Student: Which surface of the target does this binder cover? The target is the energy transducer TonB from Hymenobacter: MGPFLQNSLRLALSYCAAFFVIQPVAAQTAAMPAKVYAYVEQMPHLPGDNSMAGIVKAIQQHVVYPPDALREQVQGRIFVTFVVAADGQEQHVAIVKGLRPDCDSAVVWAVRQLPRFEPGINKGEPVAVSFTAPVNFAITAPSPRKPGLTPR

The starting minibinder is: DEENENKWSREELMEMYEAFKEELMERLEILREREEEGDDDDDEEDLEAMKALLRMFIYVYRMLKELDKR

A model of the two together, with the target as the first chain:
């Protein structure tokens, strides 16, 4: 086993660590407005559910599948981003990856229906935090709005 | 289930991790193809989207690591 292979392994490990884990997360946060954080010690959450998944689930529950999209069997995943302000209010709702305008609007509407958040906390102070969530459009029922069809 | 009292699950975090990873990998592949052909597109909008996705990908990764340490 030659020293060339040893050096390549060391370089690969350093590169992977710098790219995925060590690559400056602070630089990612610094690209945001000065008063909006990317992540903090205590991330924002909804009342009664201190989980990140709870936010995604709540958005999913408020999404109304647009009738035309359902009829055309449009399925996919939308990524939505928004800021949870220091007072817990969502702001700056935007679509990162859309599907189509009516589905995108349904997701924006769903985010705006969420109750006031518990804000993110950084060094004991509430701060604004950016959050990005996946939202799935999937047809889980076999028959959309067919009269007389019973579920199995 | 005594463990599901409004707490995040490892499986739910893994699903989010995979969702962000999949979207990031797709975007990187598209960028590689465009750079290879010298094509110019809406790089500014794509860059902002990739930054938002990457931030959440890293956060979910860190949460998974923290869960595995407990």
């Amino acid at each position: 086993m030659g020293p060339f292979l040893q050096n390549s392994l060391r370089l690969a490990l350093s590169y992977c660590a710098a790219f995925f884990v060590i690559q400056p997360v602070a630089a990612q946060t610094a690209a945001m407005p000065a008063k909006v954080y990317a992540y903090v010690e205590q991330m924002p959450h909804l009342p009664g559910d201190n989980s990140m998944a709870g936010i995604v689930k709540a958005i999913q529950q408020h999404v109304v599948y647009p009738p035309d999209a359902l009829r055309e069997q449009v399925q996919g995943r939308i990524f939505v981003t928004f800021v949870v302000a220091a007072d817990g209010q969502e702001q700056h709702v935007a679509i990162v990856k859309g599907l189509r305008p009516d589905c995108d609007s349904a997701v924006v509407w769903a985010v705006r229906q969420l109750p006031r958040f518990e804000p993110g906390i950084n060094k004991g102070e509430p701060v604004a935090v950016s959050f990005t969530a996946p939202v799935n459009f999937a047809i889980t029922a076999p028959s959309p709005r067919k009269p007389g069809l019973t579920p199995r | 289930d005594e463990e599901n009292e409004n707490k995040w699950s490892r499986e739910e975090l893994m699903e989010m991790y995979e969702a962000f990873k999949e979207e990031l990998m797709e975007r990187l592949e598209i960028l590689r193809e465009r750079e290879e052909e010298g094509d110019d597109d809406d790089d500014e909008e794509d860059l902002e989207a990739m930054k938002a996705l990457l931030r959440m990908f890293i956060y979910v990764y860190r949460m998974l690591k923290e869960l595995d340490k407990r």

Tutor: Its two helices lie across a mostly hydrophobic patch, formed by the target's helix around M52 and V56 and strands carrying F79, V96, T132 and P134. The target's Y39 sits in a neighbouring loop, and its K57, R77 and K97 add positive charge. All structures and binding effects here are computed predictions, not experimental measurements. Each round is compared with the template, the best design so far.

Student: Estimate whether I58G in the binder improves, impairs or maintains binding.

Tutor: It likely maintains it, so the template stays. Neither isoleucine nor glycine makes steady contact with the target from this spot on the second helix. The binder shifts, and its M16 picks up the target's P134, with no net benefit.

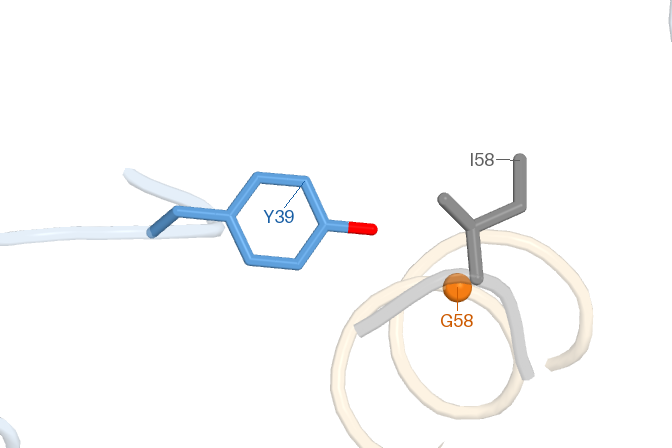
I58G near the target's Y39, with the old side chain gray, the new one orange and target residues blue. Here and below, any dashes link polar atoms that lie close in one sampled model; the text goes by what most predictions agree on, which may be fewer bonds.

Student: Judge the R27N variant: does binding drop?

Tutor: Yes, it is predicted to drop, and we keep arginine. From the first helix, R27 hydrogen-bonds to the backbone of the target's V96. Asparagine makes no steady contact, perhaps because it is too short to reach that backbone.

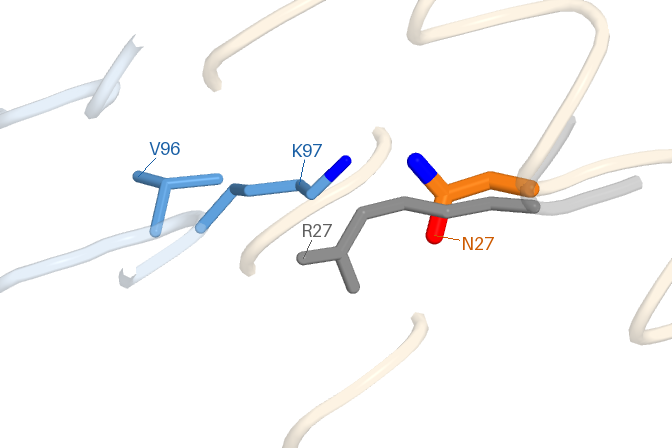
R27N with the target's V96 and K97.

Student: Does R55K favour binding or disfavour it?

Tutor: Neither, the prediction suggests. Arginine on the second helix rests against the target's A38. In a shifted pose, lysine keeps that contact, adds Y39, and hydrogen-bonds to the backbones of A38 and S130. The extra contacts bring no clear gain, so the template is unchanged.

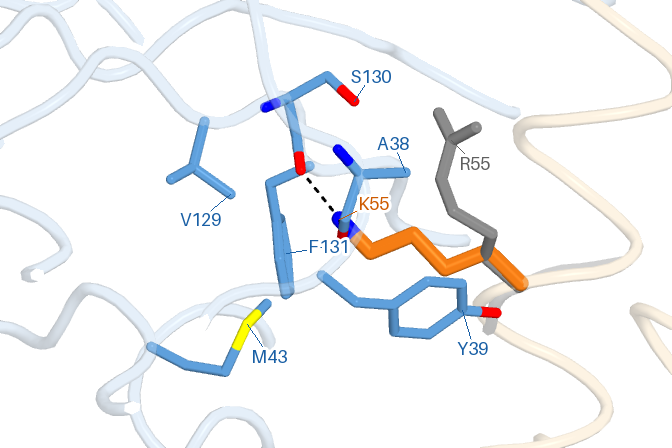
R55K with target residues including A38, Y39 and S130.

Student: Before I put W8Q, E23D and L54Y on the order sheet together, do they hurt binding?

Tutor: Yes, predicted binding suffers, and the set is dropped. The variant has no reliable placement on the target. In the template, W8 only grazes the target's S51 and L54 has no steady partner, while E23 lies against the target's F79 and forms a salt bridge with K97. Shortening that acid could strain the bridge, but we cannot single out one change.

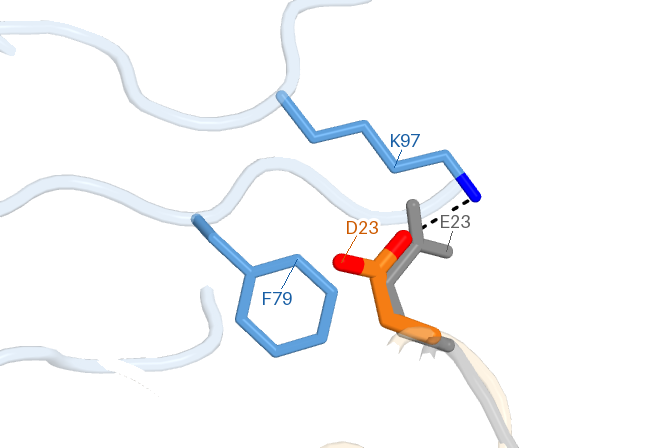
E23D with the target's F79 and K97.

Student: Is the interaction likely to be reinforced by A52I?

Tutor: Yes, likely reinforced. Alanine on the second helix hardly reaches the target's V96 and T132, whereas isoleucine packs against both. Its larger, branched side chain probably fills spare room over the strands. The binder's M16 also gains the target's P134. A52I enters the template.

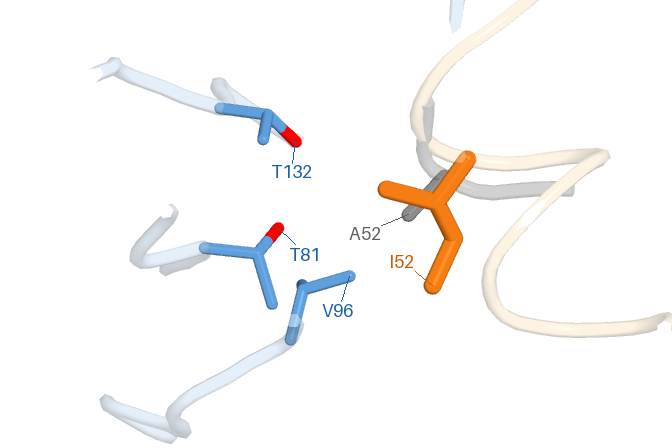
A52I with the target's T81, V96 and T132.

Student: After Y59V, how well does this binder bind?

Tutor: Probably better than before, and the change is kept. Tyrosine touches the target's Y39, M43 and M52; valine retains Y39 and M52. The pose shifts, bringing the binder's R62 against Y39 and its M63 against M52, though its R55 loses a backbone hydrogen bond to Y39. A compact side chain may let the second helix settle more snugly.

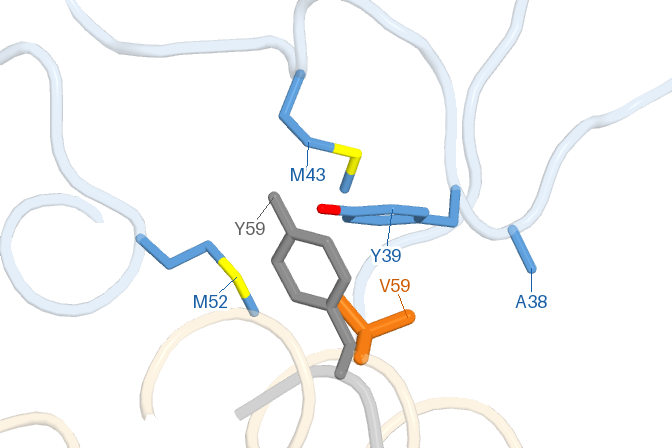
Y59V with the target's A38, Y39, M43 and M52.

Student: Estimate whether E5W, A19F and L53Q together improve, impair or maintain binding.

Tutor: They likely impair it severely, and none is kept. No dependable pose emerges. E5 only brushes the target's G48, but A19 sits against its R77 and P134, and L53 against its F79 and V96. Phenylalanine could crowd the first site, and glutamine puts a polar group on the greasy second one. Either might be responsible.

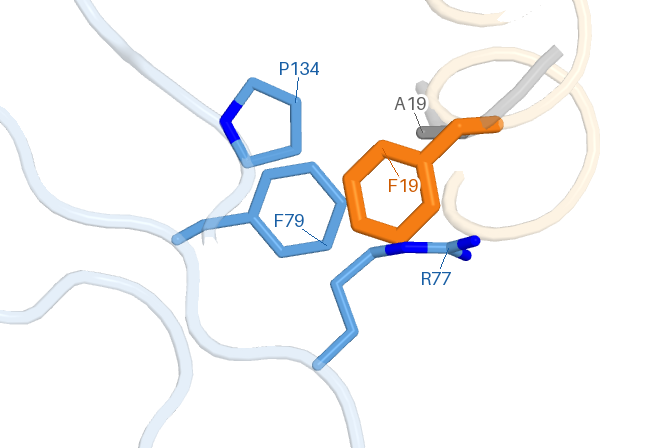
A19F with the target's R77, F79 and P134.

Student: Judge the variant with K7R and M63A: does binding drop?

Tutor: No, it climbs in the prediction, so both join the template. K7 skims the target's S51, and arginine has no steady contact. M63 packs against the target's M43 and M52, while alanine only just reaches M52. Meanwhile the binder's A19 gains the target's F79. These contacts don't readily explain the gain, and neither change can claim it alone.

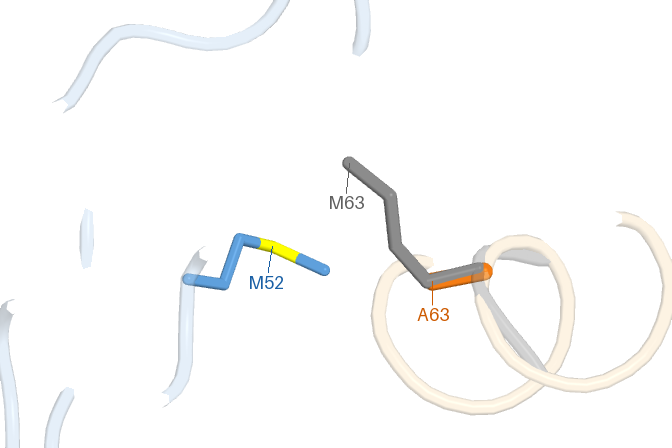
M63A with the target's M52.

Student: Does L28K favour binding or disfavour it?

Tutor: Neither, going by the prediction, so leucine stays. It touches the target's A12, outside the main patch, and lysine gives that up. The binder's R27 regains its hydrogen bond to the backbone of the target's V96. The A12 contact appears dispensable.

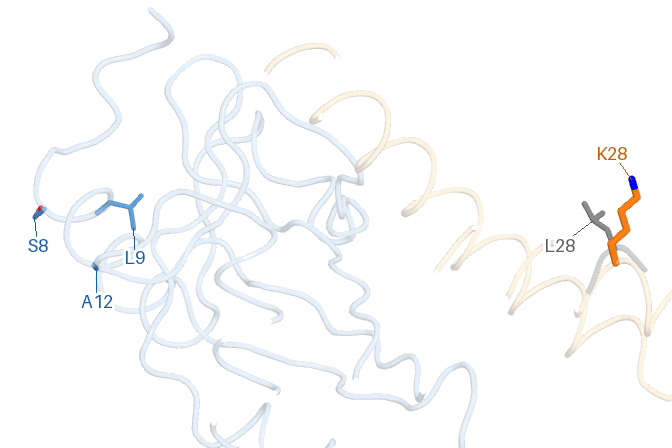
L28K with the target's S8, L9 and A12.

Student: Before I order K65E, does it hurt binding?

Tutor: No, it is predicted to be essentially neutral, and the template stands. Neither residue holds a contact with the target from this late part of the second helix, which is probably why reversing the charge matters so little.

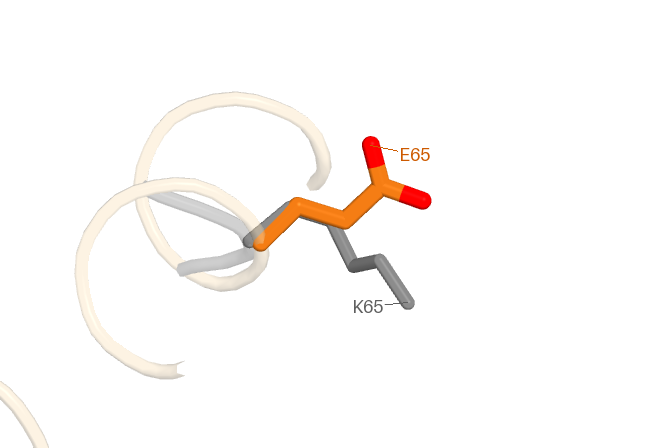
K65E, with no target residue close enough to be drawn.

Student: Is the interaction likely to be reinforced by A19Y?

Tutor: No, likely undermined, and badly, so alanine stays. Its methyl group nestles against the target's R77, F79 and P134, and with tyrosine the binder finds no convincing pose. There seems to be no room for a ring. That fits the earlier set containing A19F, and here the change stands alone.

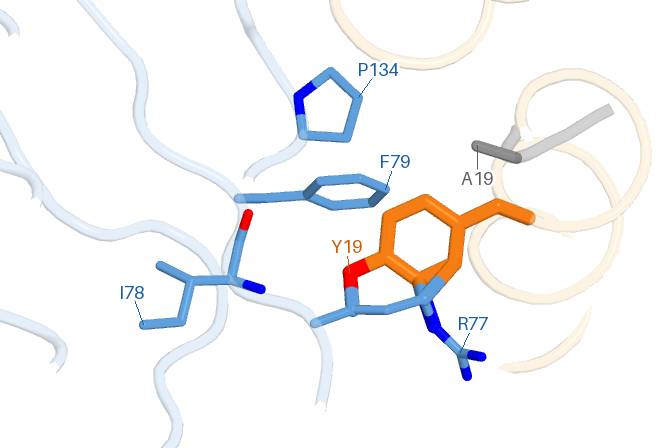
A19Y with the target's R77, I78, F79 and P134.

Student: After E11R, how well does this binder bind?

Tutor: Probably about as well as before, so it is not adopted. Neither glutamate nor arginine engages the target steadily from this first-helix position. The pose moves and the binder's I52 loses a contact with the target's T81, at no evident cost.

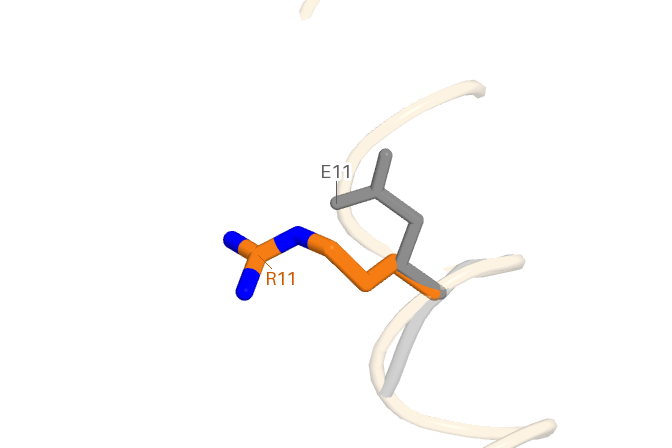
E11R, with no target residue near enough to show.

Student: Estimate whether R27Y improves, impairs or maintains binding.

Tutor: It likely impairs it, and arginine remains. In the current template R27 only grazes the target's V96 and K97, and tyrosine does the same. The losses lie elsewhere: the binder's A19 leaves the target's F79, and its I52 leaves T81. The ring may disturb the seating while adding nothing itself.

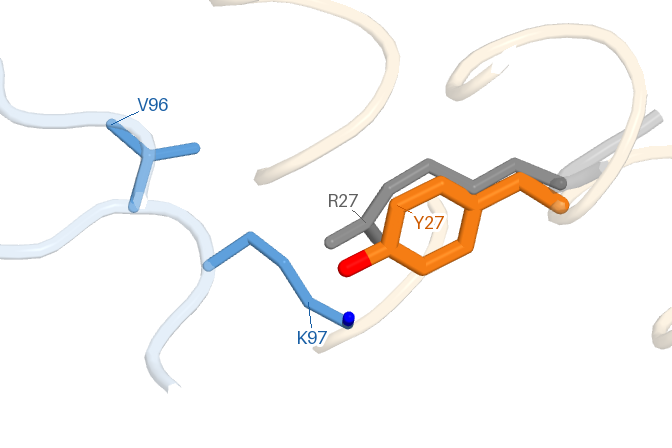
R27Y with the target's V96 and K97.

Student: Judge the M16Y variant: does binding drop?

Tutor: Yes, it is predicted to drop sharply, so we keep methionine. From the first helix, M16 packs against the target's A53, V56 and P134. Tyrosine touches those and M52 too, but the pose shifts, and the binder's V59 trades the target's M52 for A38. A flexible chain probably moulds to this hollow in a way a rigid ring cannot.

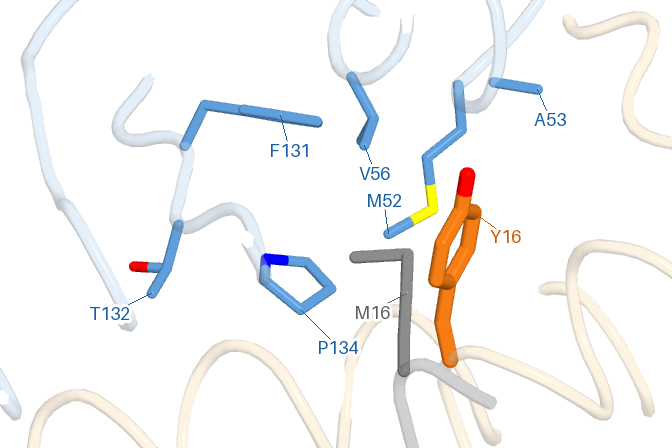
M16Y with target residues including M52, A53, V56 and P134.

Student: Does M56S favour binding or disfavour it?

Tutor: It disfavours it in the prediction, and is set aside. Methionine on the second helix lies against the target's F131 and T132. Serine replaces that packing with a hydrogen bond to T132, and the binder's I52 loses the target's T81. A hydroxyl may be poor compensation here, since it must shed water to enter the interface.

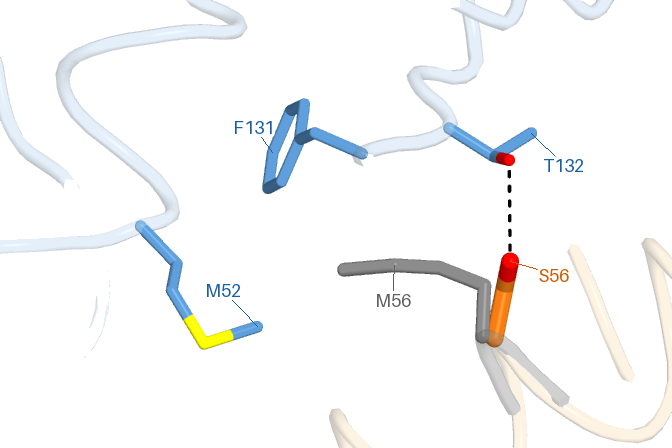
M56S with the target's M52, F131 and T132.

Student: Before I order D1S, N6R, R27T and L64I together, do they hurt binding?

Tutor: No, they are actually predicted to help, and all are carried forward. Positions 1, 6 and 64 have no steady target contact before or after. Where R27 made only glancing contact, threonine packs against the target's K97 and hydrogen-bonds to it. The pose shifts, and K97's salt bridge passes from the binder's E23 to its D46. Threonine may suit this edge better than asparagine or tyrosine, but the credit belongs to the set.

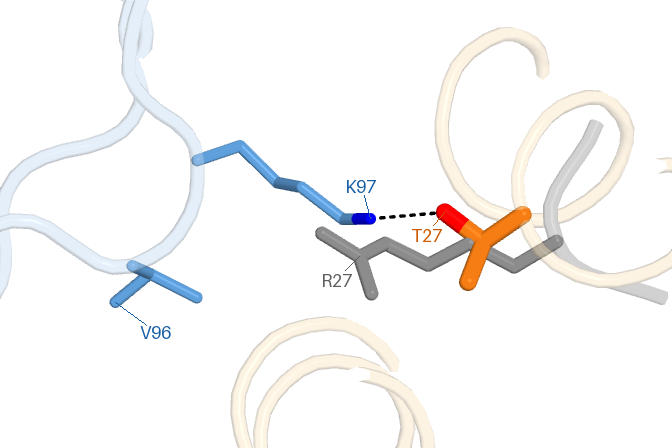
R27T with the target's V96 and K97.

Student: Is the interaction likely to be reinforced by W8K, S9E and M56A together?

Tutor: Yes, likely reinforced, and this becomes the template. Position 8 has no steady contact either way. Glutamate at 9 rests against the target's S51, which serine scarcely reached. Alanine at 56 loses the target's F131 but still packs against T132. So a small residue can serve there, and serine's trouble may have been polarity, though the accompanying changes could be masking a cost of alanine.

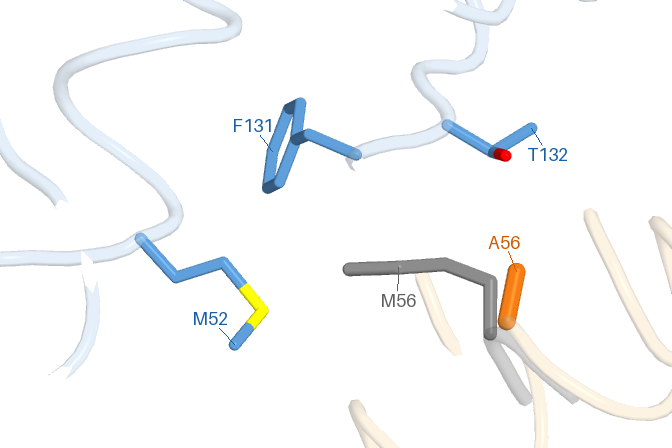
M56A with the target's M52, F131 and T132.

Student: Which design comes out best overall?

Tutor: That last template, which is predicted to bind far better than the start, with a confidently modelled interface: SEENERRKEREELMEMYEAFKEELMETLEILREREEEGDDDDDEEDLEAMKILLRAFIVVYRAIKELDKR

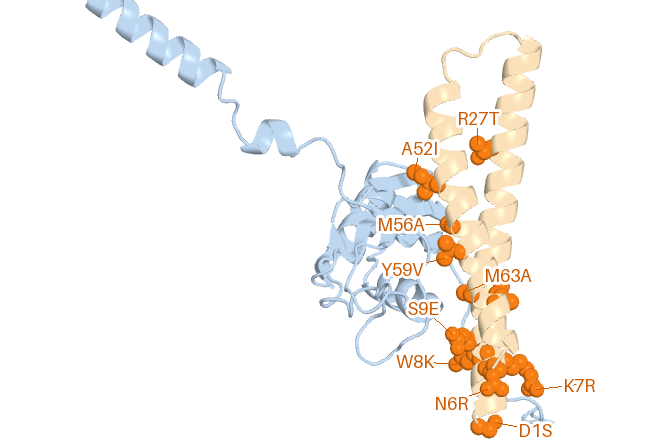
The final complex, with the target pale blue, the binder pale orange and side chains that differ from the start as orange spheres.

Student: So what does this target want from a binder?

Tutor: The predictions favour a nonpolar centre with carefully matched sizes. On the binder's first helix, that means flexible M16 against the target's M52, A53, V56 and P134, tiny A19 against R77, F79 and P134, and F20 over F79, T132 and P134. On the second, I52 and L53 cover the target's V96 and its neighbours, A56 meets T132, and compact V59 fits by Y39 and M52.

Around the rim, the favoured design pairs the binder's E12, E22 and D46 with the target's K57, R77 and K97 respectively, and its T27 hydrogen-bonds to K97. Those salt bridges, like F20 and L53, are never tested individually.

The predictions argue against aromatic rings at binder positions 16, 19 and 27, asparagine at 27 and serine at 56. Charge reversals away from the interface do little, and extra contacts alone are no guarantee of better predicted binding.